# Editing a minibinder against CheW

The target is the chemotaxis protein CheW from Pelomicrobium.

Target sequence: METGLGSLKEYQEHLLARIRDSAANGAATSYLGMVVAEERWAVRLTDVSEVIPVPTLHTVPLTQSWFLGITNIRGSLYAVADIAALIGRGHAPLNADTRLVLIHPRFRVNAGFIITRTLGLRNIPLPSQPPEKEEVSWITAEYHEPDGKVWKELDIRRLVSDPRFLDIASPRLTAAG

Starting binder sequence: MSEEMEKLRKIFEKHPEMLKFLEEYIFRGRVPIEELSEYYDEDDVEIFKEFIKKVFEDEKKKR

Structure prediction before any mutation:
């Protein structure tokens, strides 16, 4: 039994129980709710593989400020991004609520991003509408609840295809070349 | 700590394409790190390898 994973196991068990609750309710979709840059974002649960506390990160010099570094998860290296910083909204806090969301292996990138906190599994009715203000191509939809809450849908396929996400080198380094 | 990062910084300044290799190695699981010695000075490659080894060793320390 892995000692350093006690709270990770509790978190994983909690998440799995919520997935079962969503399936038992016959929900049309299952999204992971997230806080990013003080906004509510949602990502399809089937597009992520894990939501874990932020592990030890190893910084890499001469990289973009949103690129927090790399980490080793079960023998594989992962790139870790601060997605709020990537969109120019400042860095997410690094505290006990912060989570690392790992992108599902089907997308063939070993990467994840941190979020301010999880909001759990959400049943977000579809269809959604286009974003009122589109800053990036990978926020593909907004959903407006009757109570005024707004959710932004993060499209993982578009995220992993965006050159901004894939290019970690500092502009100073590349411009010098 | 800062000595190791400064060495790594210097090799990326000398060889910006090694940072690109790191991107491809991590993001896409490309060419094994051992093949770097075919293209770069062995001393510089060793600095890069020691950094990667440290990342893997931190994982082992959790056991």
């Amino acid at each position: 039994m892995e000692t350093g994973l006690g709270s990770l196991k509790e978190y994983q068990e909690h998440l799995l129980a919520r997935i079962r609750d969503s399936a038992a309710n016959g929900a049309a979709t299952s999204y992971l709710g997230m806080v990013v840059a003080e906004e509510r974002w949602a990502v399809r649960l089937t597009d992520v593989s894990e939501v874990i506390p932020v592990p030890t990160l190893h910084t890499v010099p001469l990289t973009q400020s949103w690129f927090l570094g790399i980490t080793n998860i079960r023998g594989s290296l992962y790139a870790v991004a601060d997605i709020a910083a990537l969109i120019g909204r400042g860095h997410a806090p690094l505290n006990a609520d912060t989570r690392l969301v790992l992108i599902h292996p089907r997308f063939r990138v070993n990467a994840g991003f941190i979020i301010t906190r999880t909001l759990g599994l959400r049943n977000i009715p579809l269809p959604s509408q286009p974003p009122e203000k589109e800053e990036v191509s990978w926020i593909t939809a907004e959903y407006h609840e009757p109570d005024g809450k707004v959710w932004k849908e993060l499209d993982i396929r578009r995220l992993v295809s965006d050159p901004r996400f894939l290019d970690i080198a500092s502009p100073r380094l590349t411009a010098a070349g | 700590m800062s000595e190791e990062m400064e060495k790594l910084r210097k090799i990326f300044e000398k060889h910006p394409e090694m940072l690109k290799f790191l991107e491809e190695y991590i993001f896409r699981g490309r060419v094994p790190i051992e093949e770097l010695s075919e293209y770069y000075d062995e001393d510089d490659v060793e600095i890069f390898k020691e950094f990667i080894k440290k990342v893997f060793e931190d994982e082992k320390k959790k056991r």

All structures and binding effects described here come from computation, not from measurement.

Mutant 1. The edit V55→H, in the binder's fourth helix, ranks far lower than the parent sequence. V55 nestles against H58, I70, T71 and L77 of the target, and with histidine in its place the binder cannot be positioned reliably. A larger, polar ring is probably a poor fit for a spot lined partly by isoleucine and leucine.

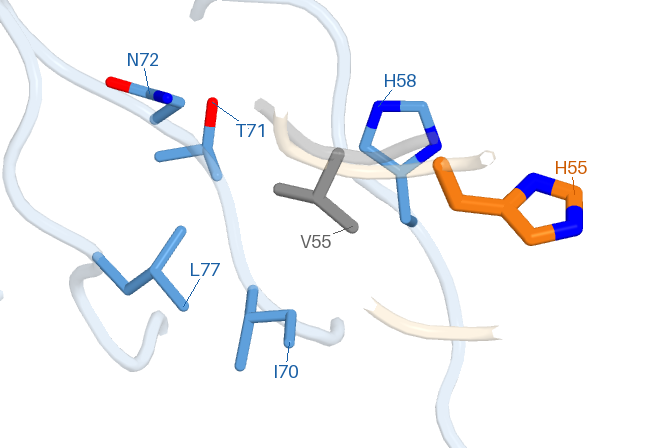
V55→H beside target H58, I70, T71, N72 and L77, with the old side chain in gray, the new one in orange and the target's residues in blue. The close-ups each come from a single predicted structure, whose polar contacts are dashed; only those that persist from model to model count as bonds in the text.

Mutant 2. With L8→T in the first helix, the design ranks lower. Both side chains touch the target's P61. Elsewhere, binder E13 picks up target L62, while binder F51 loses target H58. Threonine is shorter, more polar and less comfortable in a helix than leucine, so it may make a poorer cover for the proline ring.

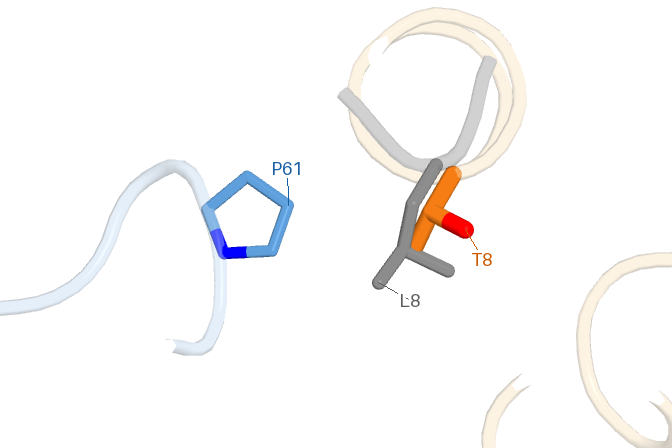
L8→T next to target P61.

Mutant 3. I26→N in the second helix, combined with F51→L and F56→Y in the fourth, ranks far lower. No dependable model of the complex emerges. In the parent sequence, I26 sits on target I70, L77, Y78 and A79, F51 covers target H58, V60 and I70, and F56 lies along target N72, G75 and L77. Putting asparagine's polar amide on the greasy patch under I26 is a plausible cause, but the three edits cannot be separated.

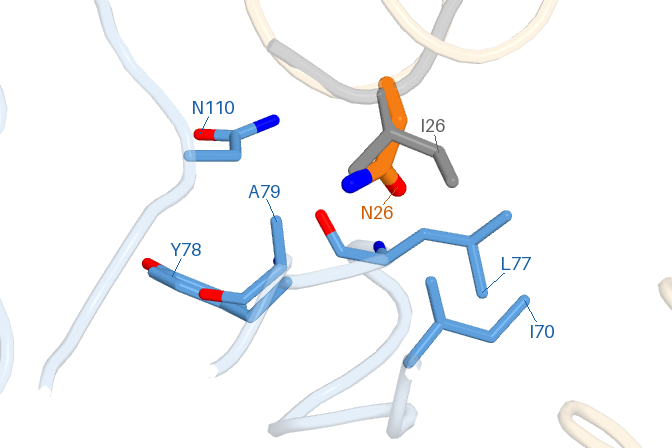
I26→N with target I70, L77, Y78, A79 and N110.

Mutant 4. This one carries L8→H and R9→K in the first helix and E23→D in the second, and it ranks lower. Binder H8 still meets target P61. K9 keeps that proline too but gives up target L62, which binder E13 and L19 now touch. E23 had hydrogen-bonded to the backbone of target I168, despite sitting near the like charge of target D167. The shorter aspartate touches I168 without making that bond. Any of these changes could contribute.

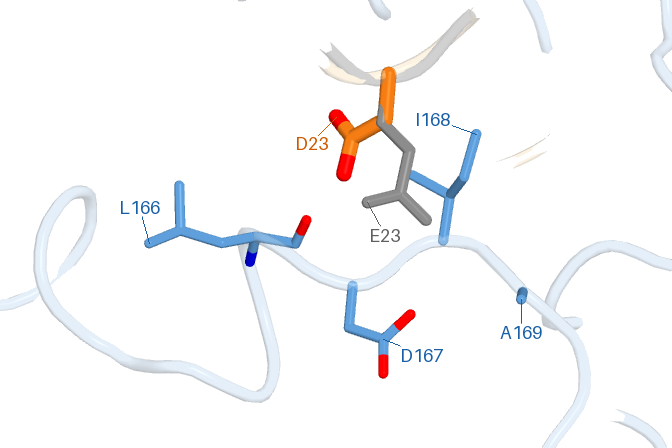
E23→D alongside target L166, D167, I168 and A169.

Mutant 5. Pairing L8→F with F51→T ranks far lower, and leaves the binding arrangement uncertain. A small polar threonine probably cannot replace the ring that F51 spreads over target H58, V60 and I70. The bulkier residue at binder position 8, where leucine met target P61, may also be responsible.

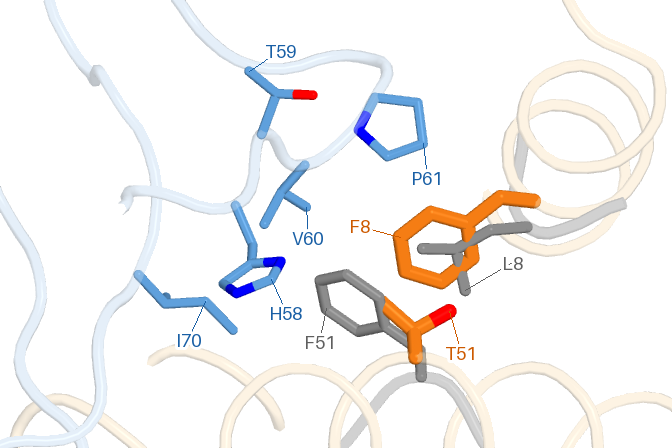
F51→T and L8→F with target H58, T59, V60, P61 and I70.

Mutant 6. Trimming a single carbon with I26→V ranks higher. Valine touches the same target residues as isoleucine: I70, L77, Y78 and A79. The only other difference is that binder E23 loses its hydrogen bond to the target's I168 backbone, so the contacts do not explain the gain. A smaller side chain that is still nonpolar may simply settle in more easily. This mutant becomes the parent sequence.

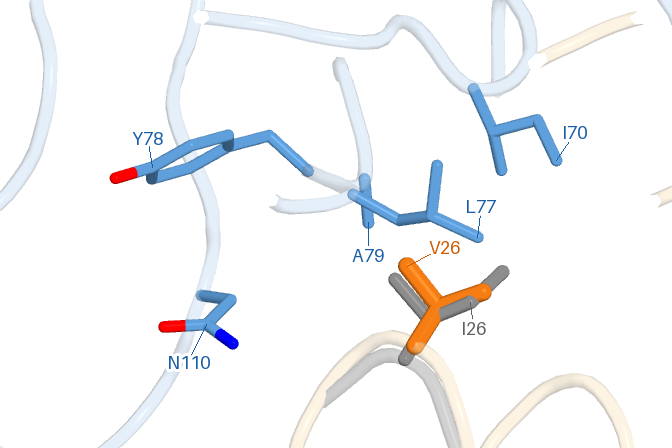
I26→V against target I70, L77, Y78, A79 and N110.

Mutant 7. E23→S together with V55→H ranks far lower. Serine removes the negative charge near target D167 and hydrogen-bonds to the backbone of target L166. Binder H55 bonds to target H58 but loses valine's contacts with I70, T71 and L77. The binder's Y25, R28 and F51 each lose an interaction as well. Since V55→H alone caused a large drop in mutant 1, it is the likelier culprit, and its new hydrogen bond does not appear to repay the lost packing.

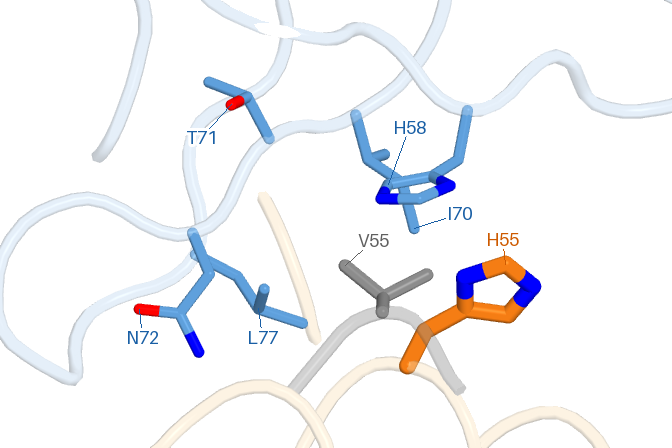
V55→H among target H58, I70, T71, N72 and L77.

Mutant 8. The ranking holds about level with M5→T in the first helix and K62→Q in the binder's tail. Methionine reached target V60 and P61, whereas threonine reaches only P61. Q62 meets target T56, where lysine had no lasting partner, and binder E59 gains target R74. These peripheral changes may be minor or may cancel out. Neither edit is kept.

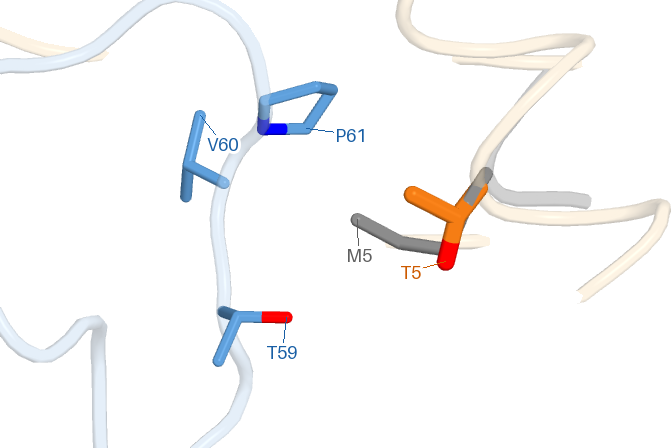
M5→T near target T59, V60 and P61.

Mutant 9. K54→P, in the fourth helix, ranks far lower. Lysine and proline both only graze target H58, so the cause probably lies in the backbone: proline lacks the amide hydrogen a helix needs and tends to kink it. Consistent with that, binder V55 now touches target N72, while F56 loses its backbone hydrogen bond to the same residue. Binder R28 also loses its bond to the backbone of target R108.

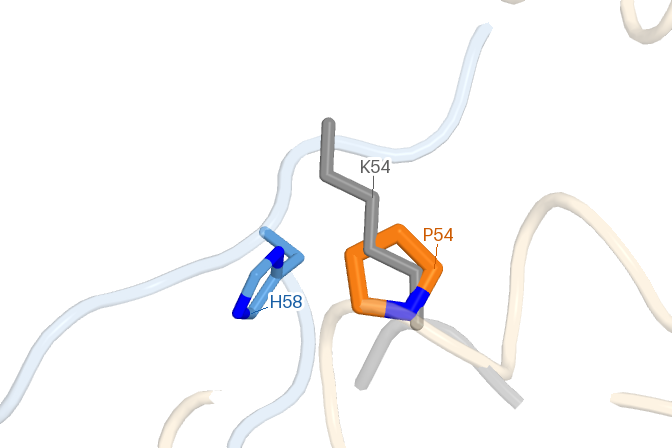
K54→P beside target H58.

Mutant 10. The pair E23→Q and E59→G ranks higher. Glutamine is about the size of glutamate, but it brings no charge to target D167 and can donate hydrogen bonds. Here it bonds to the backbone of both L166 and I168 on the target. Binder V26 gains a backbone bond to target N110, and target I70 exchanges binder V55 for L22. G59, late in the fourth helix, gives up most of glutamate's contact with target N72. Glutamine offers the readier explanation, though it is not tested alone. Both edits enter the parent sequence.

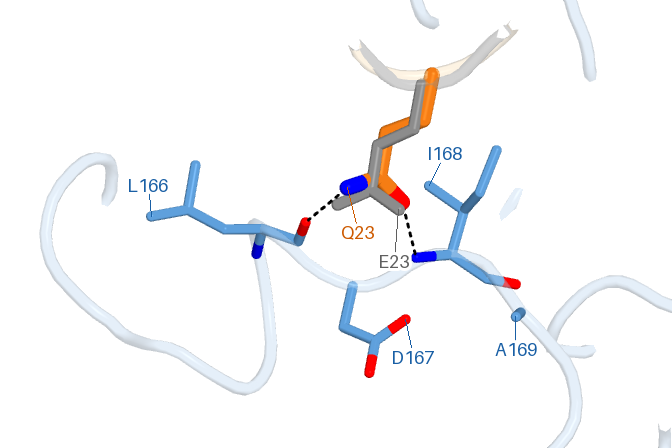
E23→Q with target L166, D167, I168 and A169.

Mutant 11. Next come M5→Q and F56→E, and the result ranks higher. In the current parent sequence, M5 only brushes target T59 and P61. Glutamine hydrogen-bonds to both the side chain and the backbone of T59, a plausible source of the gain. Binder E56 preserves the backbone bond to target N72 and the contact with L77, suggesting that a ring is unnecessary there. Binder V55 adds its own backbone bond to N72 while losing target T71, and binder K54 now rests on target H58. Both edits carry forward.

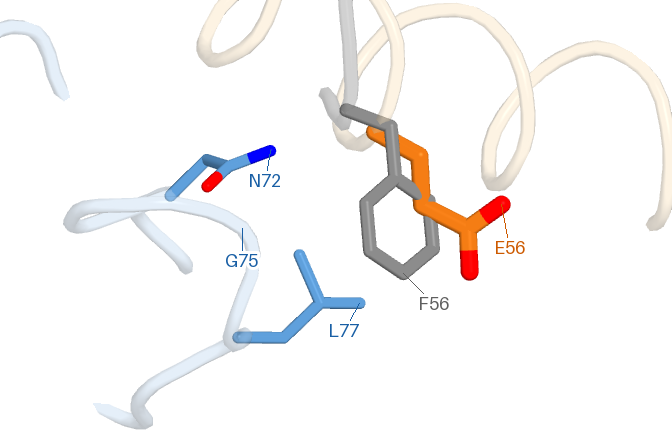
F56→E next to target N72, G75 and L77.

Mutant 12. A design with L19→M in the second helix, G29→Y in the following loop and F51→Y ranks far lower. Yet its contacts multiply. M19 adds target V60, L62, I168 and L173 to leucine's T63 and A169. Y51 hydrogen-bonds to the backbone of target H58 and T59, and Y29 skims target G75, S76, L77 and N110. Against that, binder V26 loses its bond to N110. The contacts do not account for so large a fall. The loop may need glycine's flexibility, or the hydroxyl of Y51 may disturb the fit.

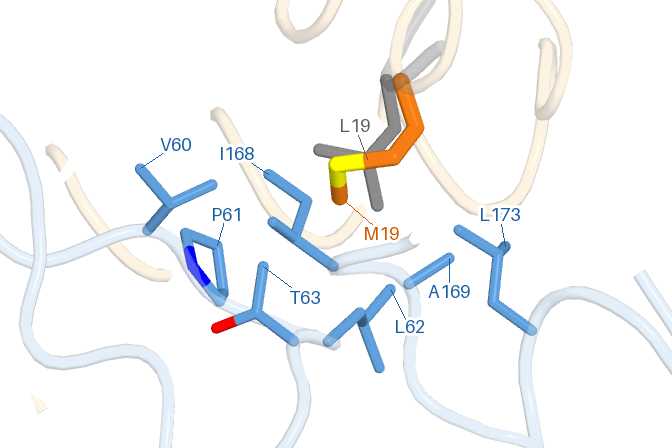
L19→M with target V60, P61, L62, T63, I168, A169 and L173.

Mutant 13. R9→E plus D58→G ranks about the same as the parent sequence. Despite the reversed charge, E9 still lies on target P61 and L62, which suggests that the carbon stem of the side chain makes this contact. In the fourth helix, glycine drops the hydrogen bond and packing that binder D58 had with target H58, at no evident overall cost. The edits are not retained.

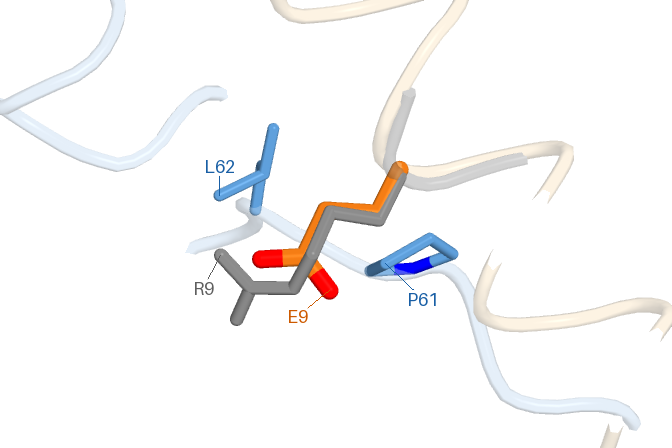
R9→E beside target P61 and L62.

Mutant 14. Lengthening the acid with D58→E leaves the ranking essentially unchanged. Glutamate keeps the hydrogen bond to target H58 but no longer lies against it. Binder F51 and V55 gain contact with target I70, while binder L22 loses it. Taken with the previous mutant, this points to a tolerant position. D58 stays.

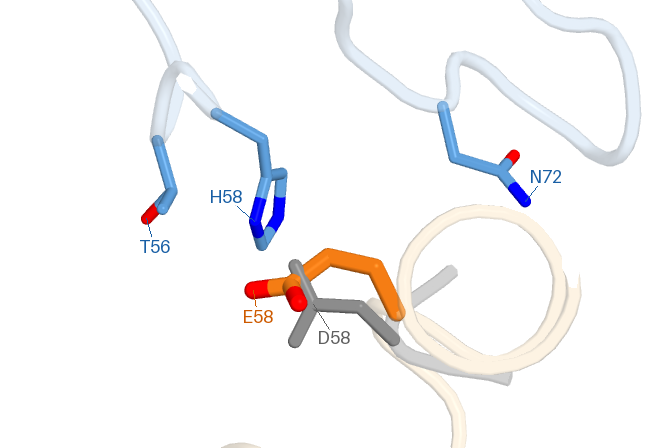
D58→E with target T56, H58 and N72.

Mutant 15. F27→L, in the second helix, ranks neither clearly higher nor lower. Leucine loses the ring's contacts with target A79, V109 and L166, but the hydrogen bond between its backbone and that of target N110 survives. That bond may matter more than the packing phenylalanine supplies. The parent sequence keeps F27.

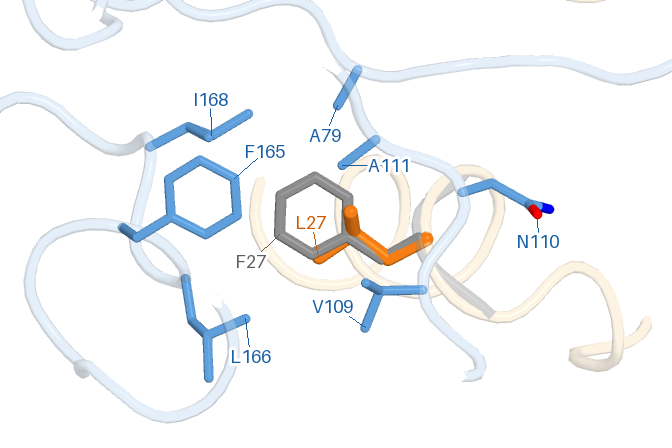
F27→L with target A79, V109, N110, A111, F165, L166 and I168.

Mutant 16. With F27→Y, its neighbor R28→F and the loop edit P32→D, the design ranks higher. Tyrosine keeps phenylalanine's contacts, extends to target A111, F165 and I168, and adds hydrogen bonds to N110 and the F165 backbone. F28 trades arginine's bond to the backbone of target R108 for nonpolar contact with V109 and L166. Binder position 32 has no steady partner before or after. The two rings probably cover this hydrophobic area more fully, although no edit can be credited alone. All three are kept.

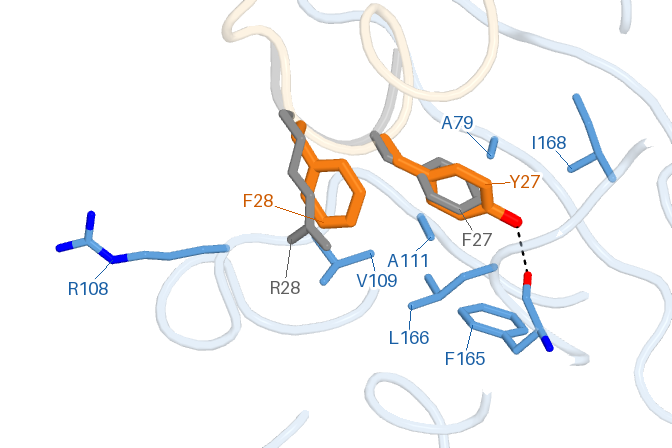
F27→Y and R28→F with target A79, R108, V109, A111, F165, L166 and I168.

Mutant 16 is the best design overall. It ranks far higher than the start and has a confidently predicted interface, carrying M5→Q, E23→Q, I26→V, F27→Y, R28→F, P32→D, F56→E and E59→G.

Final binder sequence: MSEEQEKLRKIFEKHPEMLKFLQEYVYFGRVDIEELSEYYDEDDVEIFKEFIKKVEEDGKKKR

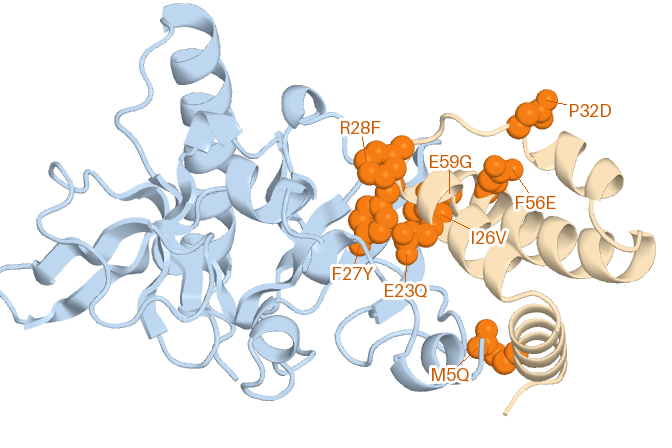
The final complex, with the target in pale blue, the binder in pale orange and the side chains that differ from the start as orange spheres.

Against CheW, the predictions favor a nonpolar center with hydrogen bonds around it. Valine suits binder position 26, over target I70, L77, Y78 and A79, and also position 55, between target H58 and L77. Phenylalanine looks safest at 51, where every substitution appears in a much lower-ranked design, though always with other edits. The best model has tyrosine at 27 and phenylalanine at 28, covering target V109 and L166. Binder L8 and F12 cover target P61, while L19 meets target T63, A169 and L173.

For polar contacts, the predictions favor glutamine at binder position 23, bonding to the target backbone around D167, and at 5, reaching target T59, though each arrived with a second edit. Backbone bonds to target N72 and N110 seem worth preserving. Binder positions 9, 56 and 58 appear to tolerate quite different side chains.

The clearest things to avoid are histidine at binder position 55, proline at 54 and threonine at 8. Asparagine at 26, an acid at 23 and tyrosine at 29 are suspect on less direct evidence. Extra contacts alone do not guarantee stronger predicted binding.